User: What surface does this minibinder cover on its target, an N-(5'-phosphoribosyl)anthranilate isomerase from Alphaproteobacteria?

The target sequence is MDMQHNFTRTSAHWLDRIFSAKAVAKGAIVRRSVGWVEKEIGRDRLIAEVKRRRFHMVESGGQFVIFCHRGLMRVVV

The starting binder is MSEEEYAKELKKELREQFIRVWNADPGESNEAIKIPMSGERALLTVKTVIELLEEMIPETKDKGFKEFMKVVLGYYRAVLKALEQ

The predicted pose of the binder on its target:
Amino acid sequence: MDMQHNFTRTSAHWLDRIFSAKAVAKGAIVRRSVGWVEKEIGRDRLIAEVKRRRFHMVESGGQFVIFCHRGLMRVVV
Amino acid sequence: MSEEEYAKELKKELREQFIRVWNADPGESNEAIKIPMSGERALLTVKTVIELLEEMIPETKDKGFKEFMKVVLGYYRAVLKALEQ
Repeated sequence: MDMQHNFTRTSAHWLDRIFSAKAVAKGAIVRRSVGWVEKEIGRDRLIAEVKRRRFHMVESGGQFVIFCHRGLMRVVV
Repeated sequence: MSEEEYAKELKKELREQFIRVWNADPGESNEAIKIPMSGERALLTVKTVIELLEEMIPETKDKGFKEFMKVVLGYYRAVLKALEQ
């Protein structure tokens, strides 16, 4: 019970750091290891947050690459 | 600043940022590549990113770094196509 709540709070912390207002405001490109994300955040939670923010994400070569840009590319990629 | 000077300075800064982001810890590090997409120079910025990546990819021996840059290149080529419509 406490471990699940701690995991959830830890995931929210890391998501907040990844998507800090400073990075998002400049159309940033963010790279994260798939293995690290699966361990510390959860794949589905990251995907849900990327979708909620209307950003784009690609998984390639063991990396997640996130384009913090809501504009012209949301529909295409 | 002229368009040529802007593009040259932007390439210099972004080259450093791509290298820094690739070399950073992909877990805990908060490094990011910052693309200035605001303002009237968005089209020039997108073209400059594409040109830089077309230069860096053949120079780069690390397969992982190449793959990362190719993902970004593909994204910005699609952005360029959308902007030119």

Expert: It covers a largely hydrophobic face formed by the target's strand residues Ile29, Val58, Val65 and Phe67, flanked by Arg31 and by Leu72 and Met73 in a loop. The binder's third helix lies across this face, while its long loop runs along the strand carrying Ile29. Every structure and outcome here is computed, with no experiment behind it.

User: Consider asparagine in place of the binder's Ile33. Does it raise, lower or preserve predicted binding?

Expert: It lowers it sharply. Ile33 rests against the target's Ile29 and shares a backbone hydrogen bond with it. With asparagine, no reliable bound arrangement emerges, probably because a polar amide suits this greasy spot poorly. The starting design remains the parent sequence, the best so far, on which each round builds.

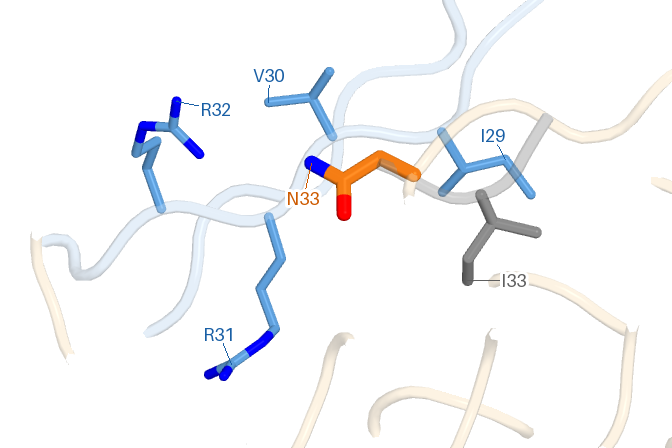
Asparagine in place of Ile33, laid onto the earlier pose near target Ile29 and Arg31, with the old side chain gray, the new one orange and target residues blue. Only one of the repeated predictions is pictured each time, with dashes for its possible hydrogen bonds; the discussion ignores those that don't recur across predictions.

User: Would you expect arginine in place of the binder's Ala82 to loosen its hold?

Expert: No, the predicted hold tightens, and Arg82 joins the parent sequence. Alanine, near the end of the third helix, only grazes the target's Leu72, whereas arginine packs against it, so extra reach may help. The binder's Tyr76 also gains a hydrogen bond to the target's His69.

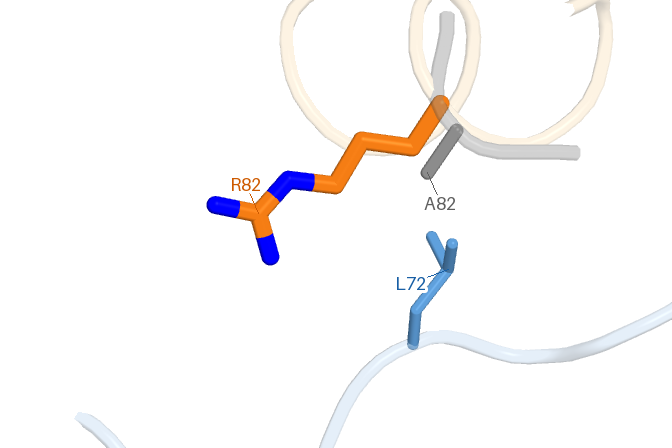
Arginine in place of Ala82, beside target Leu72.

User: Tell me whether glutamate in place of the binder's Ser38 affects binding.

Expert: It seems to: predicted binding improves, and Glu38 is kept. In the loop, serine makes no lasting contact, while glutamate brushes the target's Ala25 and Lys26. Attraction to the lysine is plausible, but these light contacts explain little, especially as the binder's Ile35 loses a backbone hydrogen bond to Lys26.

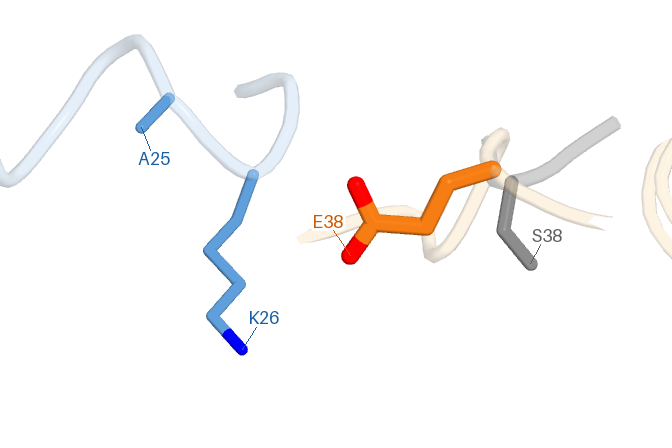
Glutamate in place of Ser38, near target Ala25 and Lys26.

User: Does aspartate in place of the binder's Glu28 raise, lower or preserve binding?

Expert: It preserves predicted binding. This loop glutamate lies against the target's Trp14 and Trp36. The shorter aspartate keeps Trp14, gives up Trp36 and forms a salt bridge with the target's Arg17, for no apparent net gain. Glu28 stays.

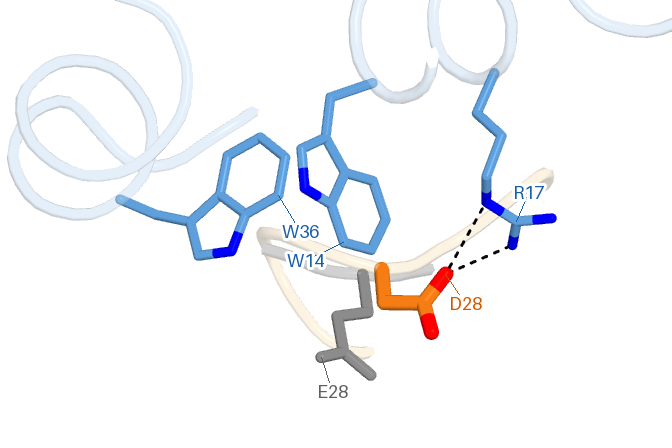
Aspartate in place of Glu28, with target Trp14, Arg17 and Trp36.

User: Would proline in place of that same Glu28 loosen the hold?

Expert: No, the modelled hold is about the same. Proline also keeps the target's Trp14 and loses Trp36, while the binder's Pro26 gains contact with the target's Arg31. A negative charge seems unnecessary here. The parent sequence is unchanged.

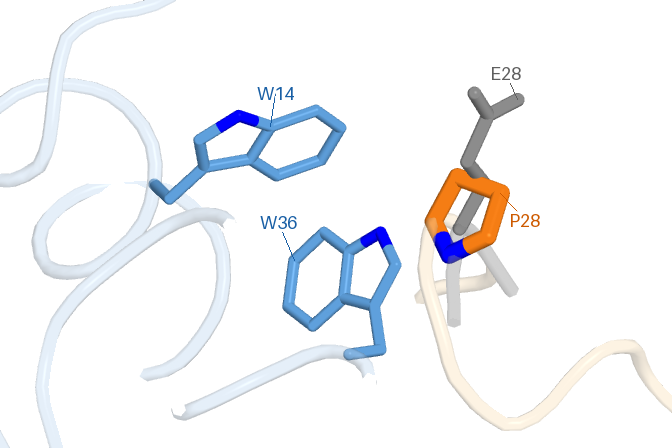
Proline in place of Glu28, with target Trp14 and Trp36.

User: Do valine in place of the binder's Asn30 and phenylalanine in place of its Met37 together affect binding?

Expert: They seem to: predicted binding weakens, so neither is kept. Both lie in the loop. Asn30 skims the target's Arg17, Ile18 and Arg32, and valine only Arg32. Met37 rests on the target's Leu72, whereas phenylalanine meets His69 instead. The loop also loses backbone hydrogen bonds to the target's Arg31 and Ser33, suggesting that it shifts, though either substitution could be responsible.

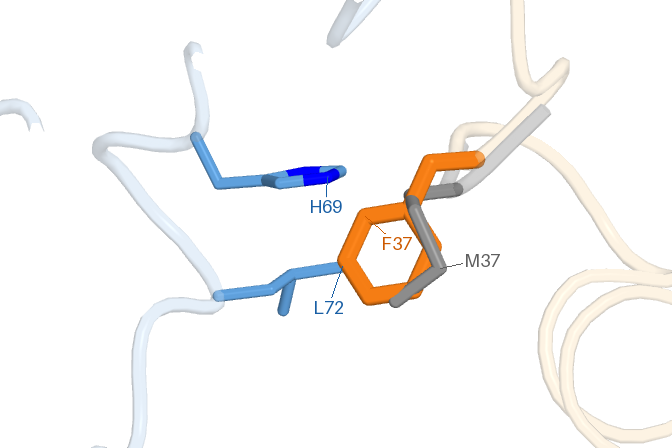
Phenylalanine in place of Met37, with target His69 and Leu72.

User: Consider tryptophan in place of the binder's Phe68. What happens to binding?

Expert: Predicted binding drops steeply. From the third helix, Phe68 nestles against the target's Arg31 and Val65. With tryptophan there is no dependable model of the complex, perhaps because the double ring is too large for that space. Phe68 stays.

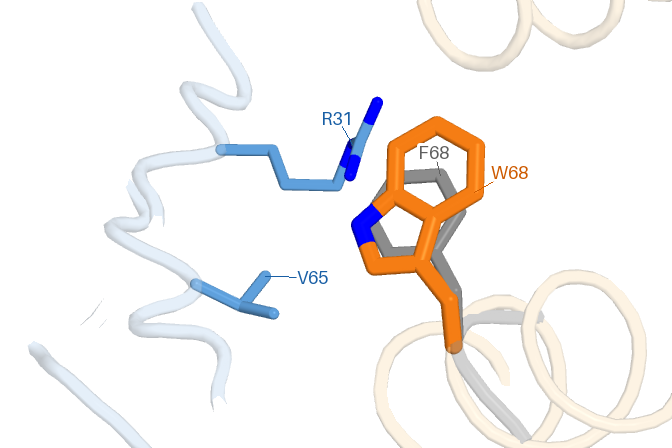
Tryptophan in place of Phe68, laid onto the earlier pose beside target Arg31 and Val65.

User: Would you expect valine in place of the binder's Ile33, with tyrosine in place of its Lys34, to loosen the hold?

Expert: No, it is predicted to tighten, and both enter the parent sequence. Valine retains isoleucine's packing and backbone bond with the target's Ile29. Lys34 has no persistent partner, but tyrosine lies against the target's Lys22, Lys26 and Ala28, where a ring can cover the lysines' hydrocarbon stems. The binder's Tyr75 and Ala78 also gain contact with the target's Met73. The gain belongs to the pair, since neither is tried alone.

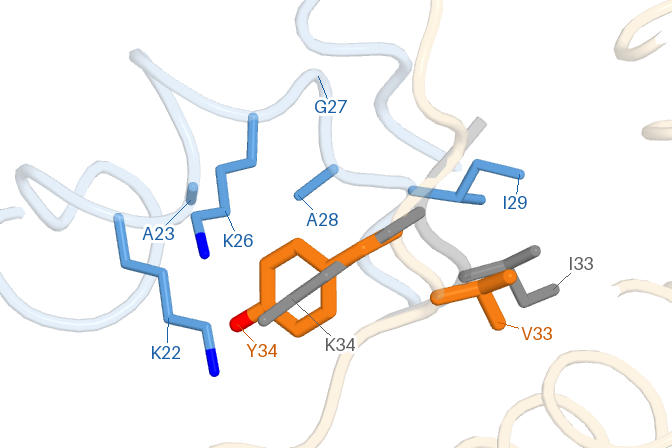
Valine in place of Ile33 and tyrosine in place of Lys34, with target Lys22, Lys26, Ala28 and Ile29.

User: Tell me whether proline in place of the binder's Glu28, with threonine in place of its Val49, affects binding.

Expert: It doesn't appear to in the predictions. Glu28 now merely brushes the target's Arg17, while proline packs against Trp14 and makes a backbone hydrogen bond to Arg17, without evident benefit. Position 49, in the second helix, has no regular target contact with either residue. Neither substitution is kept.

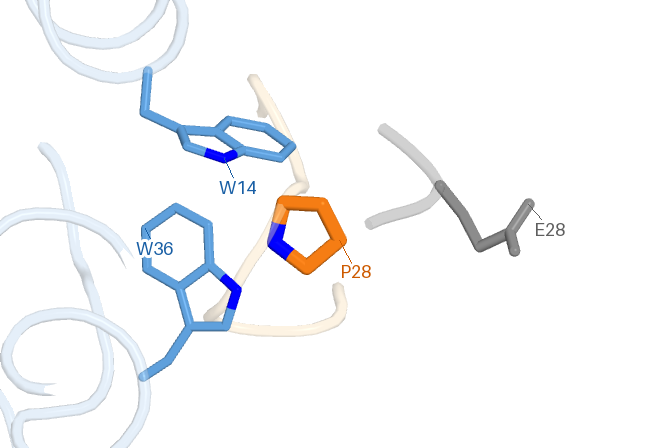
Proline in place of Glu28, with the old binder laid onto the new pose near target Trp14 and Trp36.

User: Does phenylalanine in place of the binder's Arg82 raise, lower or preserve binding?

Expert: It preserves it, as modelled. In the current parent sequence, arginine only grazes the target's Gly71 and Leu72, and phenylalanine settles against Met73 instead. Positive charge looks dispensable here, but Arg82 stays.

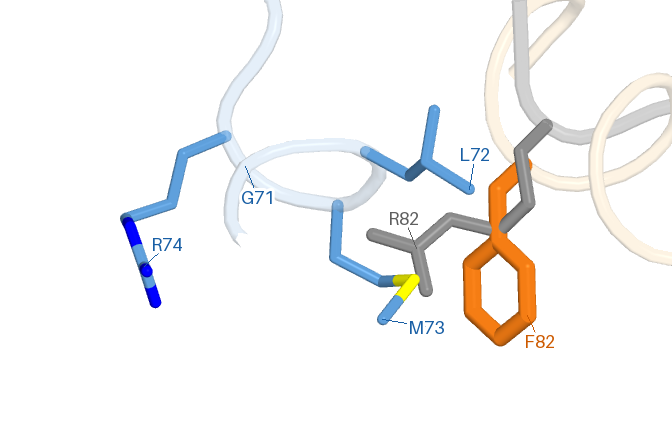
Phenylalanine in place of Arg82, near target Gly71, Leu72 and Met73.

User: Would glutamine in place of the binder's Ser29 loosen the hold?

Expert: Yes, the predicted hold loosens. Serine lightly touches the target's Arg17, while glutamine makes a backbone hydrogen bond to Arg32. However, the binder's Ile35 loses its backbone bond to the target's Gly27, and its Tyr76 loses packing against His69. The longer side chain may unsettle the loop's fit, and Ser29 stays.

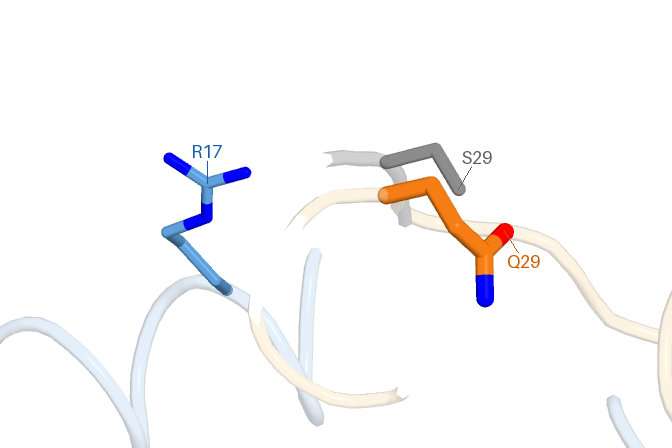
Glutamine in place of Ser29, near target Arg17.

User: Does tyrosine in place of the binder's Val72 affect binding?

Expert: It seems to: predicted binding weakens greatly. Val72, in the third helix, fits against the target's Ile29 and Phe67. Tyrosine yields no trustworthy docked structure, probably because its bulky, polar-tipped ring cannot fit this hydrophobic spot. Val72 stays.

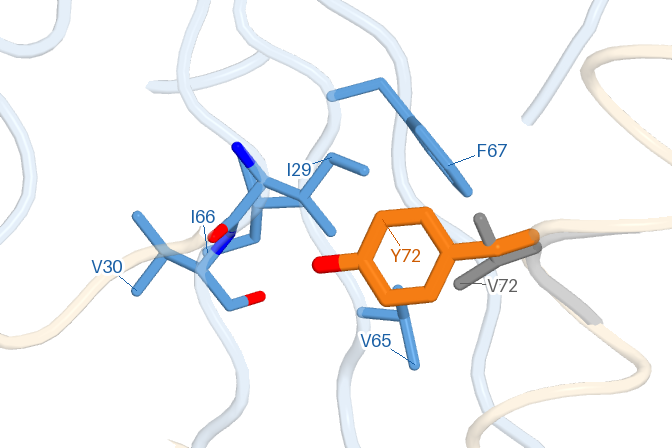
Tyrosine in place of Val72, laid onto the earlier pose near target Ile29, Val65 and Phe67.

User: Consider aspartate in place of the binder's Tyr34 and threonine in place of its Tyr76. Is binding raised, lowered or preserved?

Expert: It is predicted to fall a long way, so both tyrosines stay. Of Tyr34's three target partners, aspartate keeps only Lys26. Tyr76, in the third helix, covers the target's Ile29, Phe67 and His69 and hydrogen bonds to the histidine, while threonine holds on to none of them. The binder's Val33 and Ile35 lose contacts too. Lost aromatic surface is a likely cause, though each substitution's share is unknown.

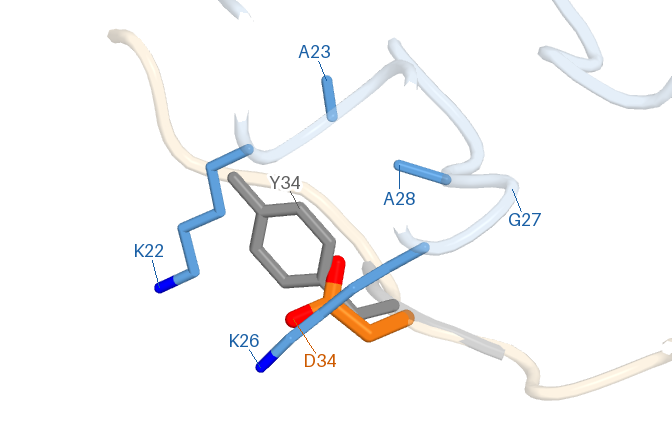
Aspartate in place of Tyr34, with target Lys22, Lys26 and Ala28.

User: Would you expect leucine in place of the binder's Arg82 to loosen the hold?

Expert: No, the computed hold is essentially unchanged. Leucine trades arginine's light touch on the target's Gly71 and Leu72 for packing against the target's Val75, while the binder's Ala78 loses contact with Met73. Several larger side chains apparently serve equally well here. Arg82 remains.

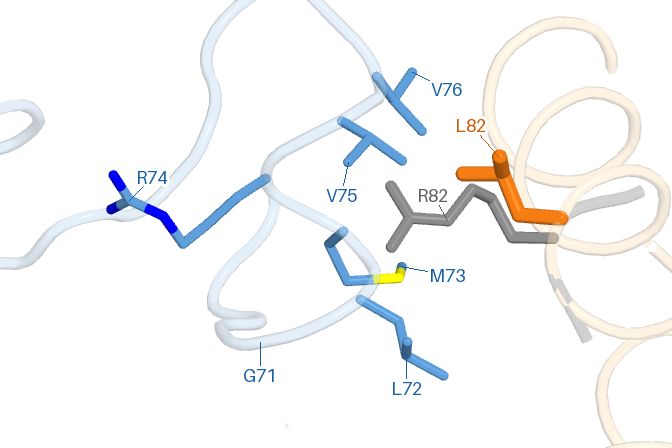
Leucine in place of Arg82, near target Gly71, Leu72 and Val75.

User: Tell me whether glutamine in place of the binder's Trp22 affects binding.

Expert: It doesn't appear to change predicted binding. Trp22, in the first helix, packs against the target's Arg31 and Gln63 and makes a backbone hydrogen bond to Arg31, which glutamine hardly reaches. The binder's Val21 and Ala24 lose their bonds to Arg31 too, but its Val21 and Phe65 now pack there and its Gly64 bonds to Gln63, which may compensate. Trp22 stays.

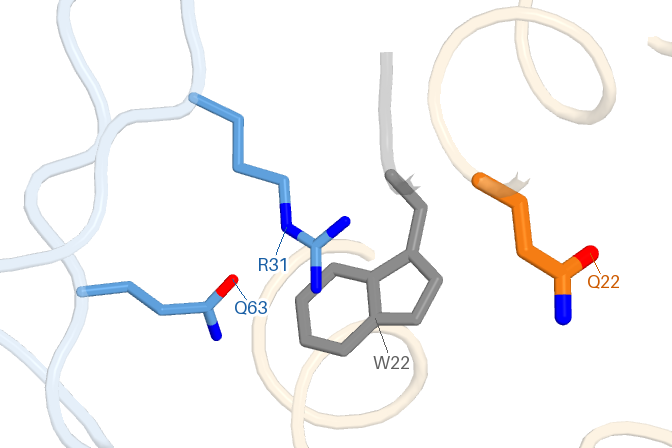
Glutamine in place of Trp22, with target Arg31 and Gln63.

User: And does lysine in place of Trp22 raise, lower or preserve binding?

Expert: It preserves predicted binding too. Lysine also just skims the target's Arg31, and the same backbone bonds to that arginine disappear. Again the binder's Val21 packs against Arg31 and its Gly64 bonds to the target's Gln63, so the large ring seems replaceable. The parent sequence is unchanged.

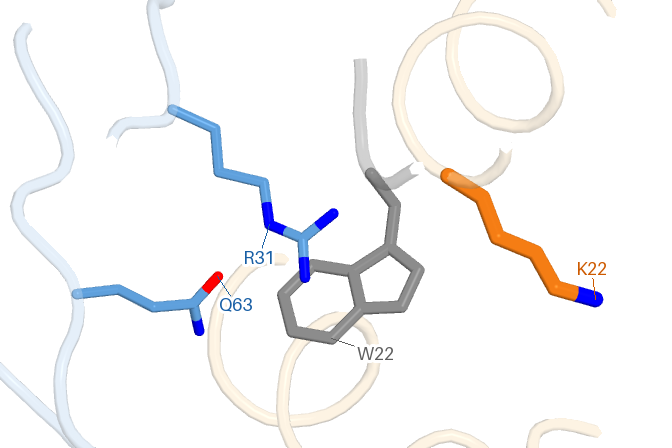
Lysine in place of Trp22, with target Arg31 and Gln63.

User: Which design comes out best overall?

Expert: The one carrying Val33, Tyr34, Glu38 and Arg82, which has a confidently modelled interface and is predicted to bind far better than the start.

Its sequence is MSEEEYAKELKKELREQFIRVWNADPGESNEAVYIPMEGERALLTVKTVIELLEEMIPETKDKGFKEFMKVVLGYYRAVLKRLEQ

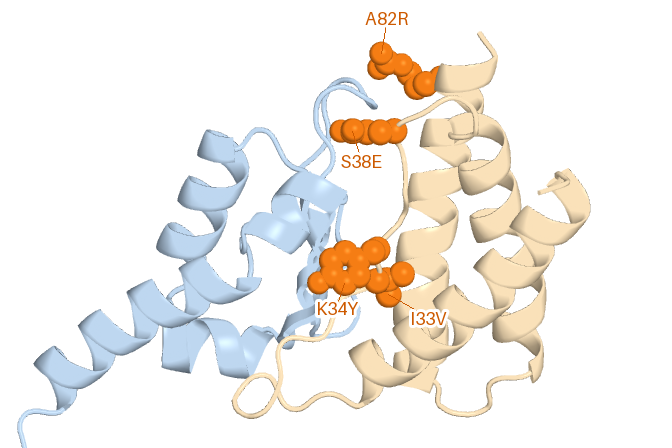
The whole final complex, with the target pale blue, the binder pale orange and side chains that differ from the start as orange spheres.

User: What does this target want from a binder?

Expert: The predictions favor close hydrophobic packing over the target's Ile29, Val65 and Phe67. On the binder, that means isoleucine or valine at 33, phenylalanine at 68 and a compact valine at 72. They also favor the design with Tyr34 against the target's Lys22 and Lys26 and Tyr76 against its His69, although those tyrosines' separate contributions are unresolved. At the binder's margins, glutamate is preferred to serine at 38, and a side chain larger than alanine at 82, while positions 22 and 28 tolerate the replacements tried.

The predictions argue against polar asparagine at 33, bulkier rings at 68 or 72, and replacing both tyrosines with small polar residues. They also disfavor glutamine at 29 and the pairing of Val30 with Phe37, each of which costs backbone hydrogen bonds between the binder's loop and the target.